The target was a Roadblock/LAMTOR2 domain-containing protein from a Thermoprotei archaeon. Its site spanned the N-terminal helix, neighbouring strands and loops, and the C-terminus. The binder was a nanobody, numbered here sequentially along its chain. All structures and outcomes were computed, and they may not reflect real binding.

Target sequence: MSSRYDQMKETLLKLIKDNPHIDFAEIVSTDGLPIISSIDSPEEESKIAAMAAAISGVAERFATELKKGKIDQVSLFADNGGVIIVSITPEAYLAVTFTAGAKLGLILHDINMTRRKLSEFMS

Starting nanobody, the first running best: DVQLVESGGGVVQPGGSLRLSCVASGYTDSVLIWGWYRQAPGKEREKVAHIQYGRGGEYADSAKGRFTISRDESKNTVYLQMNSLRPEDTAAYYCRAIFVDNLTFYWGQGTLVTVSS

Folding the sequences together gives this model.
Amino acid sequence: MSSRYDQMKETLLKLIKDNPHIDFAEIVSTDGLPIISSIDSPEEESKIAAMAAAISGVAERFATELKKGKIDQVSLFADNGGVIIVSITPEAYLAVTFTAGAKLGLILHDINMTRRKLSEFMS
Amino acid sequence: DVQLVESGGGVVQPGGSLRLSCVASGYTDSVLIWGWYRQAPGKEREKVAHIQYGRGGEYADSAKGRFTISRDESKNTVYLQMNSLRPEDTAAYYCRAIFVDNLTFYWGQGTLVTVSS
């Protein structure tokens, strides 16, 4: 049986394999460290983790200042695709990038299924 | 349940060496990231080094070339080898772990390192 690390990594890889518009997925800590990634490029993983944490930190502060509570999701939409960052635990996010032409409803569905699968490996 | 216990701190002269250890206890599957942090009196806590599961160590600029982080999976332990110590390395040193079980930070209680003549 694979370790939980291997099962979580496989889950991220399956998300990418099963959705042609999703090109990257990574579990990151709230302080910007890569935890588990769909790629094996330490420099790229660290850069994305830092940026995802920075964006989410500002979003969290904004939500707190406006008394909206804890963030669940941050979504960025740009000319050639986007980034969705969702909370997995209070101290970890799932960051997912996708290409232009993606159907948002399907991306969100696949992200939510991935969150559920990841939680099956957690205690 | 999960507990991190640091050891190996002490008083050394400038130029000396110390090896810090941090042992995780409790039932865990894997530590995904070990880190060493430090906090000098009146200063903010800062990262010194971290090491991901299956990867080599990453270091803050102040630690590069002098400190080495390593992990022993069989003992659920992380180490920080500190060489060429300077007075500005004086601080409380804390280990941190992120576990696969819940993707949550755990902190040790700290071990004091003092570098003085």

Carrying D29Q in CDR1 with R96K and I98S in CDR3, the nanobody of the first trial was predicted to bind far more weakly than the running best. Gln29 lost the salt bridge that Asp29 had made with target Arg4, while Lys96 preserved the one with target Asp31. Ser98 gave up a marginal contact, and the binder's Asp101 lost its backbone hydrogen bond to target Ser123. No single change could be blamed.

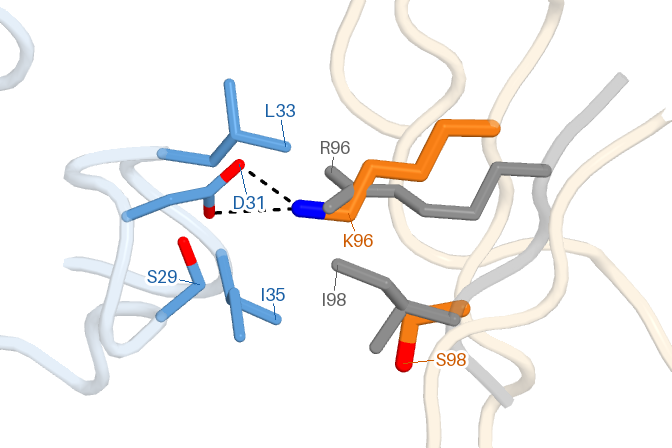
R96K and I98S near target Ser29, Asp31, Leu33 and Ile35, with old side chains gray, new ones orange and target residues blue. In every panel, a dashed line is a polar contact in that particular model; the text counts only contacts that most of the models share.

Introduced together, L32I, R55S and T104F were a large setback for predicted binding, leaving no reliable model of the complex. The binder's Leu32 had rested on target Tyr5 and Ile35, and its Arg55, in CDR2, had paired with target Asp40 and Glu45. Serine could not replace those salt bridges, although the other changes may also have contributed.

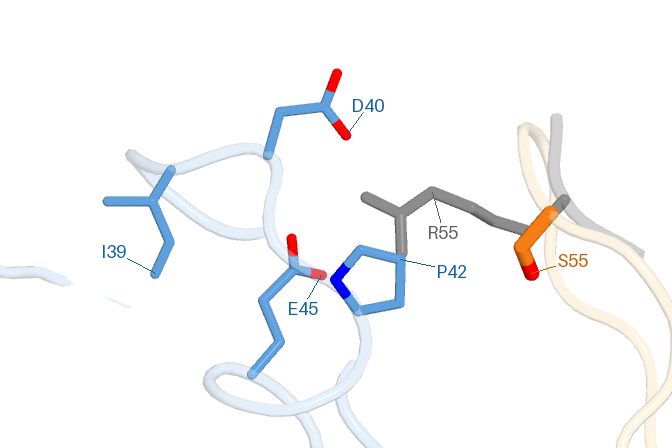
R55S, overlaid on the earlier pose, beside target Ile39, Asp40, Pro42 and Glu45.

With Y53G in CDR2, the binder was expected to bind much less readily. Tyr53 had lain against target Tyr5, whereas glycine made no lasting contact, and the binder's Leu32 and Gln52 also lost packing. The ring may have both covered the target's helix and steadied nearby residues.

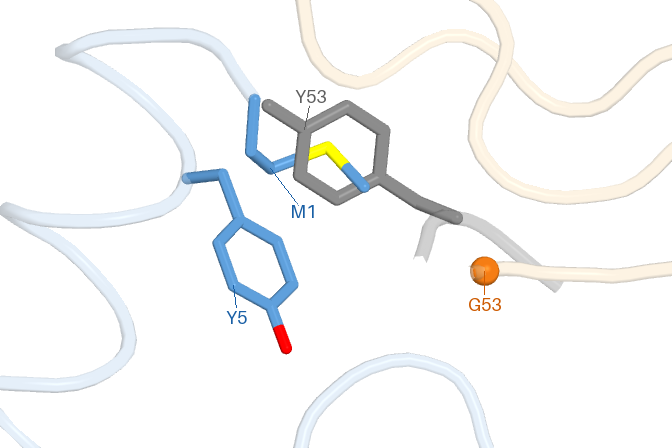
Y53G beside target Met1 and Tyr5.

Carrying T104R in CDR3, the binder was probably no different in affinity from the running best. Threonine had only grazed target Glu91; arginine formed a salt bridge with it and lay along Thr89 and Pro90. The cost of desolvating and ordering a long charged side chain may have offset these gains, and the change was not kept.

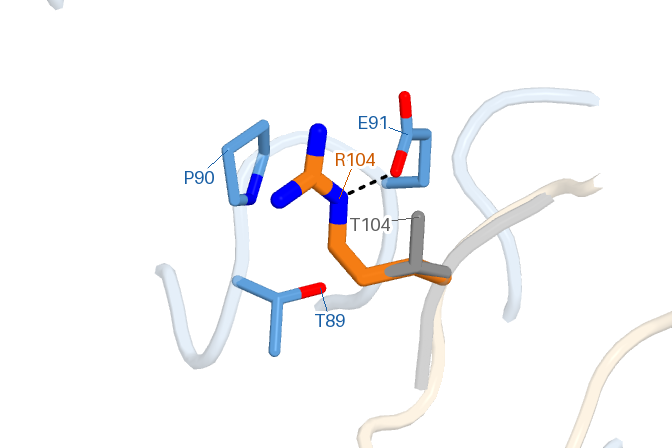
T104R beside target Thr89, Pro90 and Glu91.

Introduced alone, L32F was a major setback for modelled binding, and the nanobody could no longer be placed with confidence. Leucine had fitted against target Tyr5 and Ile35. Phenylalanine is also hydrophobic, so its larger, rigid ring was the likely difficulty.

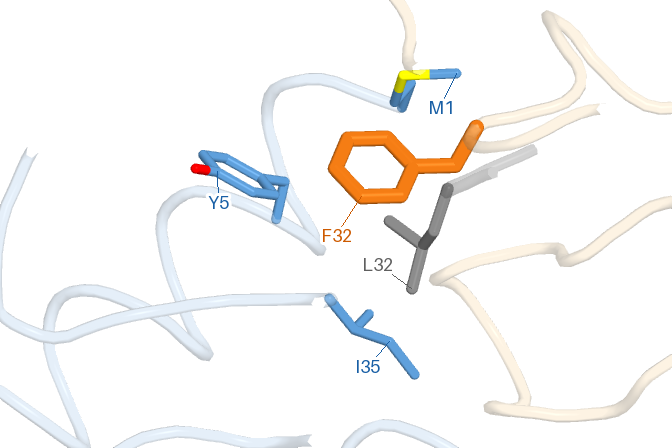
L32F beside target Met1, Tyr5 and Ile35.

Given V100M and T104R, the binder was predicted to bind less readily. Met100 added target Tyr5 to valine's contacts with Arg4 and Met8, and Arg104 again paired with target Glu91, but the binder's Phe105 lost its backbone hydrogen bond to that glutamate. Since T104R alone had been neutral, methionine was the probable cause, perhaps by displacing CDR3.

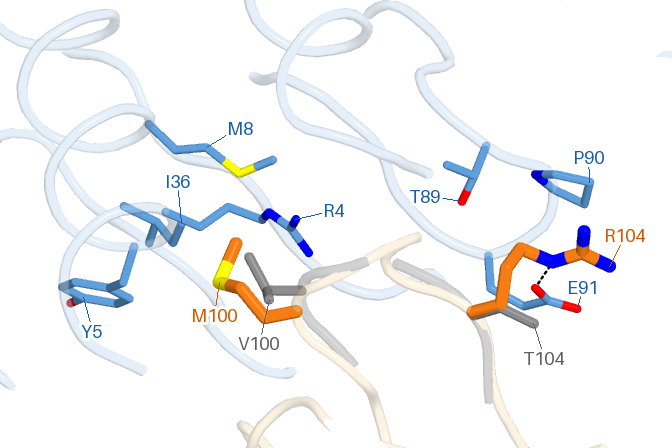
V100M and T104R near target Arg4, Tyr5, Met8, Ile36 and Thr89 to Glu91.

Carrying R96S and N102D, the nanobody was probably a much weaker binder. Ser96 lost the salt bridge to target Asp31, while position 102 remained at the fringe of target Thr89 and Met122. The missing ion pair was the more evident explanation, though both changes also made CDR3 more negative.

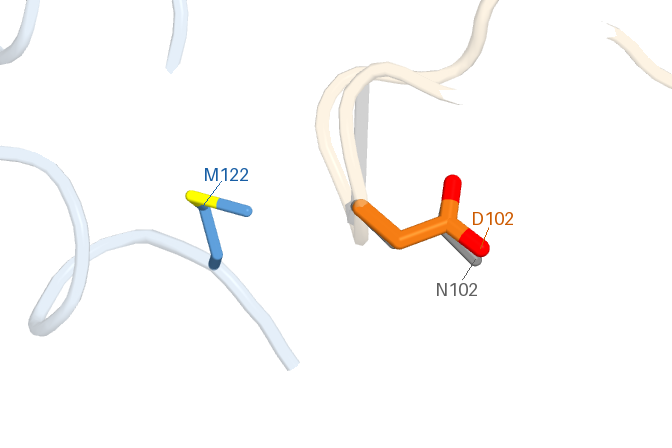
N102D beside target Met122.

The pair D29N and E58Y improved predicted binding and gave a new running best. Asn29 exchanged the salt bridge with target Arg4 for packing and a backbone hydrogen bond with Met1. The binder's Leu32 and Val100 also reached Met1, and its Tyr53 reached Ser2. Position 58 in CDR2 had no persistent contact before or after, leaving its role unexplained.

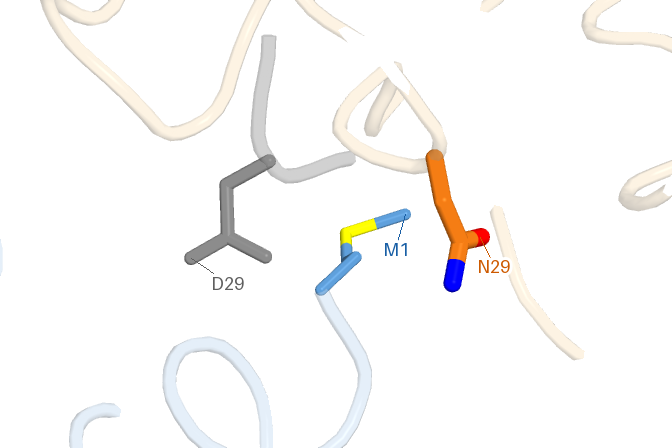
D29N beside target Met1, with the old binder overlaid on the new pose.

With the reversion N29D, the binder was expected to bind less readily, so Asn29 stayed. Aspartate regained target Arg4 and hydrogen-bonded to Ser2, but binder residues 29, 32 and 100 all let go of Met1. In this background, enclosing the target's N-terminus appeared to be worth more than the salt bridge.

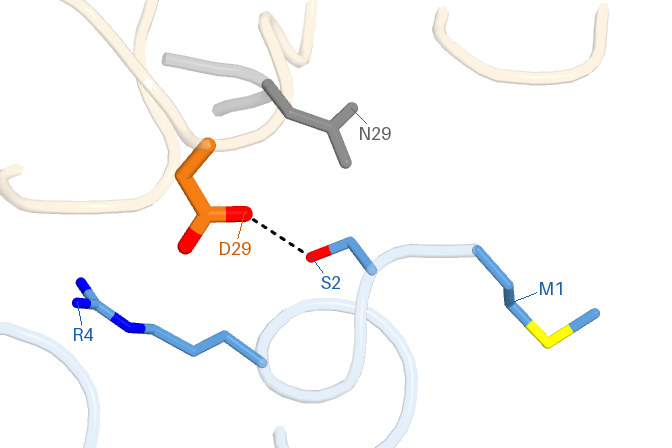
N29D beside target Met1, Ser2 and Arg4.

Carrying I98L, the nanobody was probably a stronger binder, and it became the running best. Isoleucine had scarcely reached target Ser29 and Ile35, whereas leucine packed against Ile35. Moving the branch one carbon outward apparently suited this hydrophobic surface without adding volume.

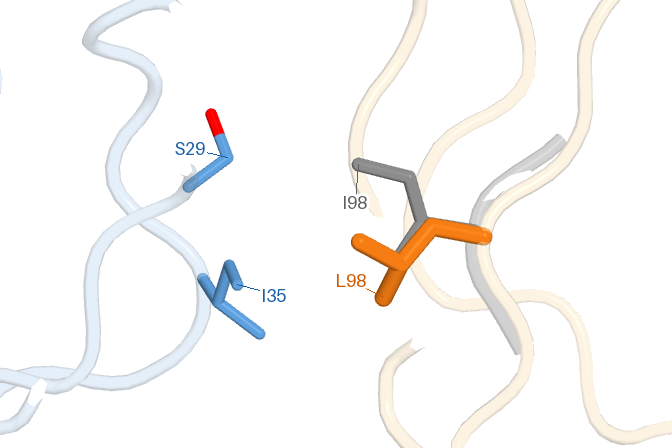
I98L beside target Ser29 and Ile35.

Introduced together, G57A, L98F and V100L set back predicted binding. Ala57, like glycine, had no stable contact, Phe98 still met target Ile35, and Leu100 added target Tyr5. However, the binder's Leu32 lost Ile35, and its Tyr53 lost Ser2 and Tyr5. The enlarged CDR3 residues may have crowded out the other loops.

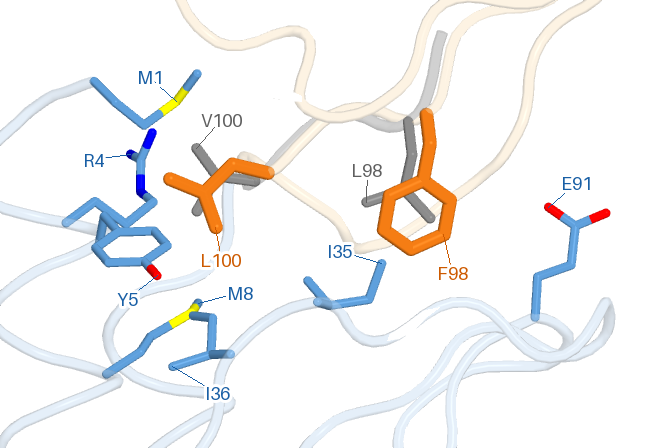
V100L and L98F near target Met1, Arg4, Tyr5, Met8, Ile35, Ile36 and Glu91.

With D101A and L103V, modelled binding fell sharply and no dependable pose emerged. Asp101 had linked the target's two ends, through a salt bridge to Arg4 and a backbone hydrogen bond to Ser123. Leu103 had packed against target Ala92 and Met122, with its backbone bonded to Thr89. Losing the charge, shortening the hydrophobic side chain, or both could have loosened CDR3.

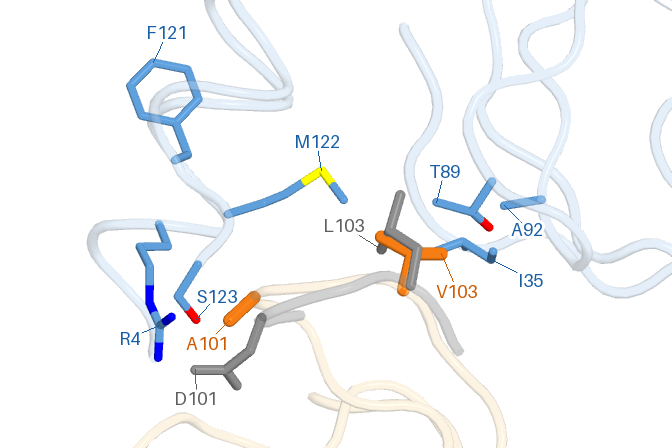
L103V and D101A, overlaid on the earlier pose, near target Arg4, Ile35, Thr89, Ala92 and Phe121 to Ser123.

Carrying H50K, Y53A and D101E, the nanobody was probably a far weaker binder, again without a trustworthy pose. Lysine brought a charge to where His50 had met target Leu33, alanine removed the ring that had covered target Met1, Ser2 and Tyr5, and glutamate lengthened the partner of target Arg4. The loss recalled Y53G, but the effects could not be separated.

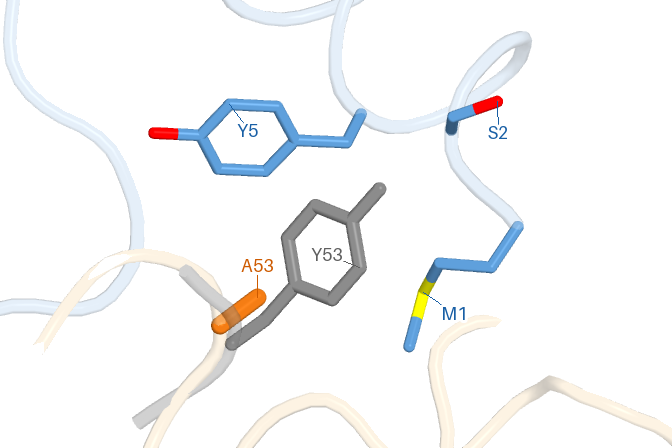
Y53A, overlaid on the earlier pose, beside target Met1, Ser2 and Tyr5.

The combination of N29D, Q52L and T104R improved predicted binding and was carried forward. Asn29 had by then retained little contact with target Met1, and Asp29 engaged Ser2 and Arg4 instead. Leu52 kept glutamine's packing on target Pro34 without its hydrogen bond, and Arg104 paired with target Glu91. The binder's Leu32 gained Tyr5 and Ile36, and its Tyr53 bonded to the Ser2 backbone. Neither N29D nor T104R had helped alone, so the gain may have come from Leu52 or from the changed context.

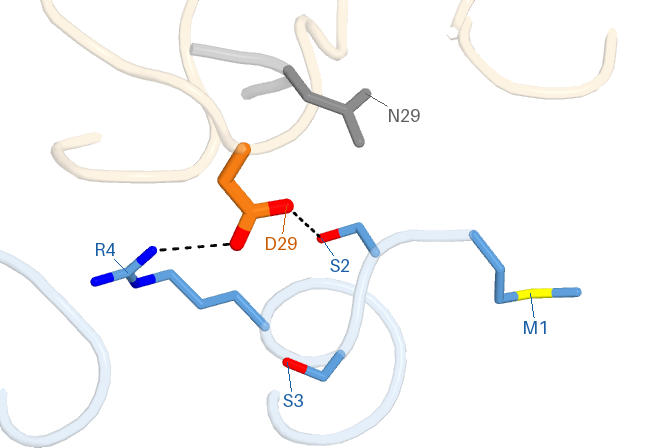
N29D beside target Met1, Ser2, Ser3 and Arg4.

Given L52Y, the binder was expected to bind less readily. Tyrosine stayed on target Pro34 and added a hydrogen bond to its backbone, but the binder's Asp29 lost packing on Arg4, its Leu32 lost Ile36, and its Tyr53 lost the bond to Ser2. The bulkier ring seemed to disturb more than it added.

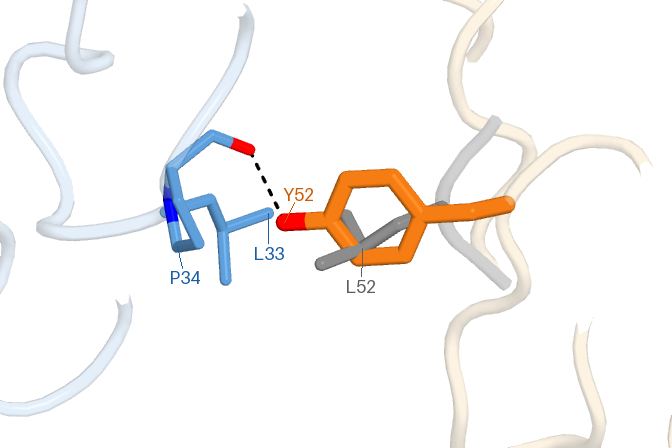
L52Y beside target Leu33 and Pro34.

Carrying R55G, the nanobody was probably a weaker binder than the running best. Arginine had lain against target Pro42 and formed a salt bridge with Glu45, and glycine did neither. A new hydrogen bond from the binder's Thr28 to target Arg4 apparently did not compensate.

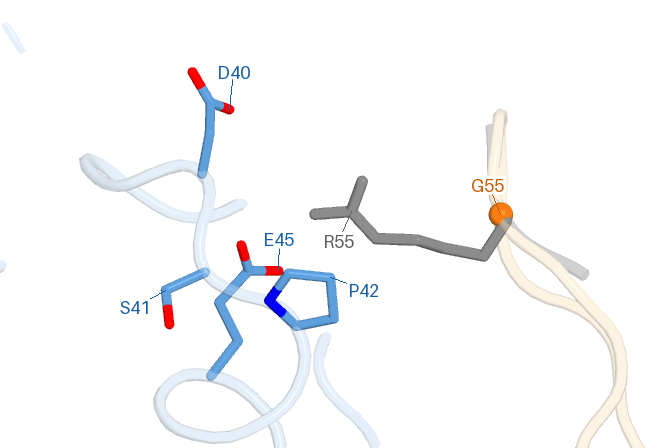
R55G beside target Asp40, Ser41, Pro42 and Glu45.

Introduced together, D29N, L98F and F105W were a large setback for predicted binding. Asn29 traded the salt bridge with target Arg4 for contacts with Met1 and Ser2. Phe98 reached target Glu91 as well as Ile35, while Trp105 held Glu91 but lost target Ser29. Asparagine had been favourable earlier, which cast suspicion on the larger CDR3 rings, though neither was tested alone.

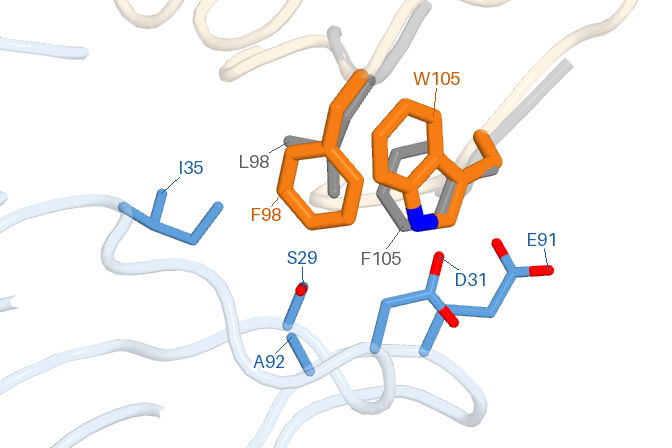
F105W and L98F near target Ser29, Asp31, Ile35, Glu91 and Ala92.

With Y53M, the binder was predicted to bind less readily. Methionine preserved packing on target Tyr5 but lost the hydrogen bond to the Ser2 backbone. The decline was milder than with glycine in the starting design, suggesting that both tyrosine's bulk and its hydroxyl were useful.

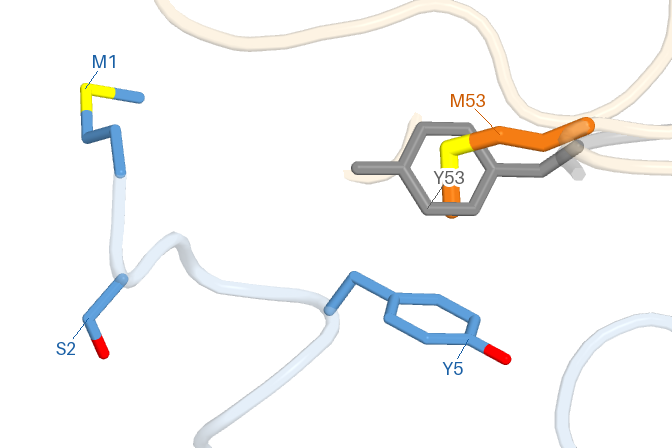
Y53M beside target Met1, Ser2 and Tyr5.

The best design overall came from the fourteenth trial and differed from the start by Q52L, E58Y, I98L and T104R. Its interface was modelled with confidence, and it was predicted to bind far better than the starting nanobody.

Final sequence: DVQLVESGGGVVQPGGSLRLSCVASGYTDSVLIWGWYRQAPGKEREKVAHILYGRGGYYADSAKGRFTISRDESKNTVYLQMNSLRPEDTAAYYCRALFVDNLRFYWGQGTLVTVSS

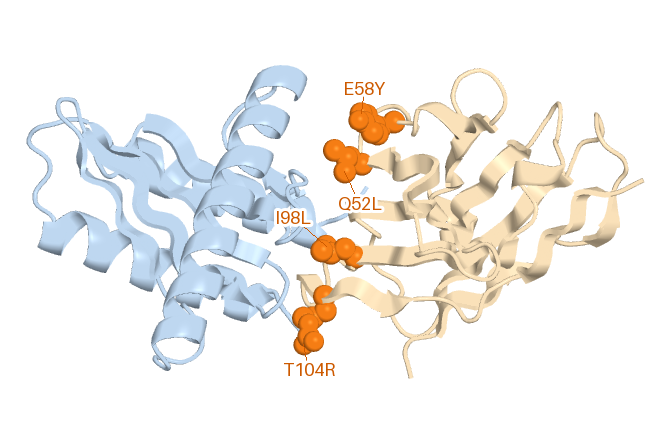
The final complex, with the target pale blue, the binder pale orange and the changed side chains as orange spheres.

The predictions favoured a binder that covered the target's hydrophobic surface with closely fitting side chains. Leu32 and Leu98 suited target Ile35, Leu52 suited Pro34, and Val100 and Tyr53 suited the N-terminal helix. The binder's Ile33 and His50 covered target Leu33, while Leu103 and Phe105 combined packing with backbone hydrogen bonds to target Thr89 and Glu91. Around this core, the favoured designs kept complementary charges: Asp101 for target Arg4, Arg96 for Asp31 and Arg55 for Glu45. Position 29 accepted aspartate or asparagine depending on context, and Arg104 was compatible without a clear benefit of its own.

The predictions disfavoured removing Tyr53 or Arg55 and placing larger rings at positions 32 or 52. Less certainly, since these changes came in combinations, they also disfavoured enlarging positions 98, 100 or 105 and shortening positions 96, 101 or 103. An added contact was of little predicted value when it displaced those of neighbouring residues.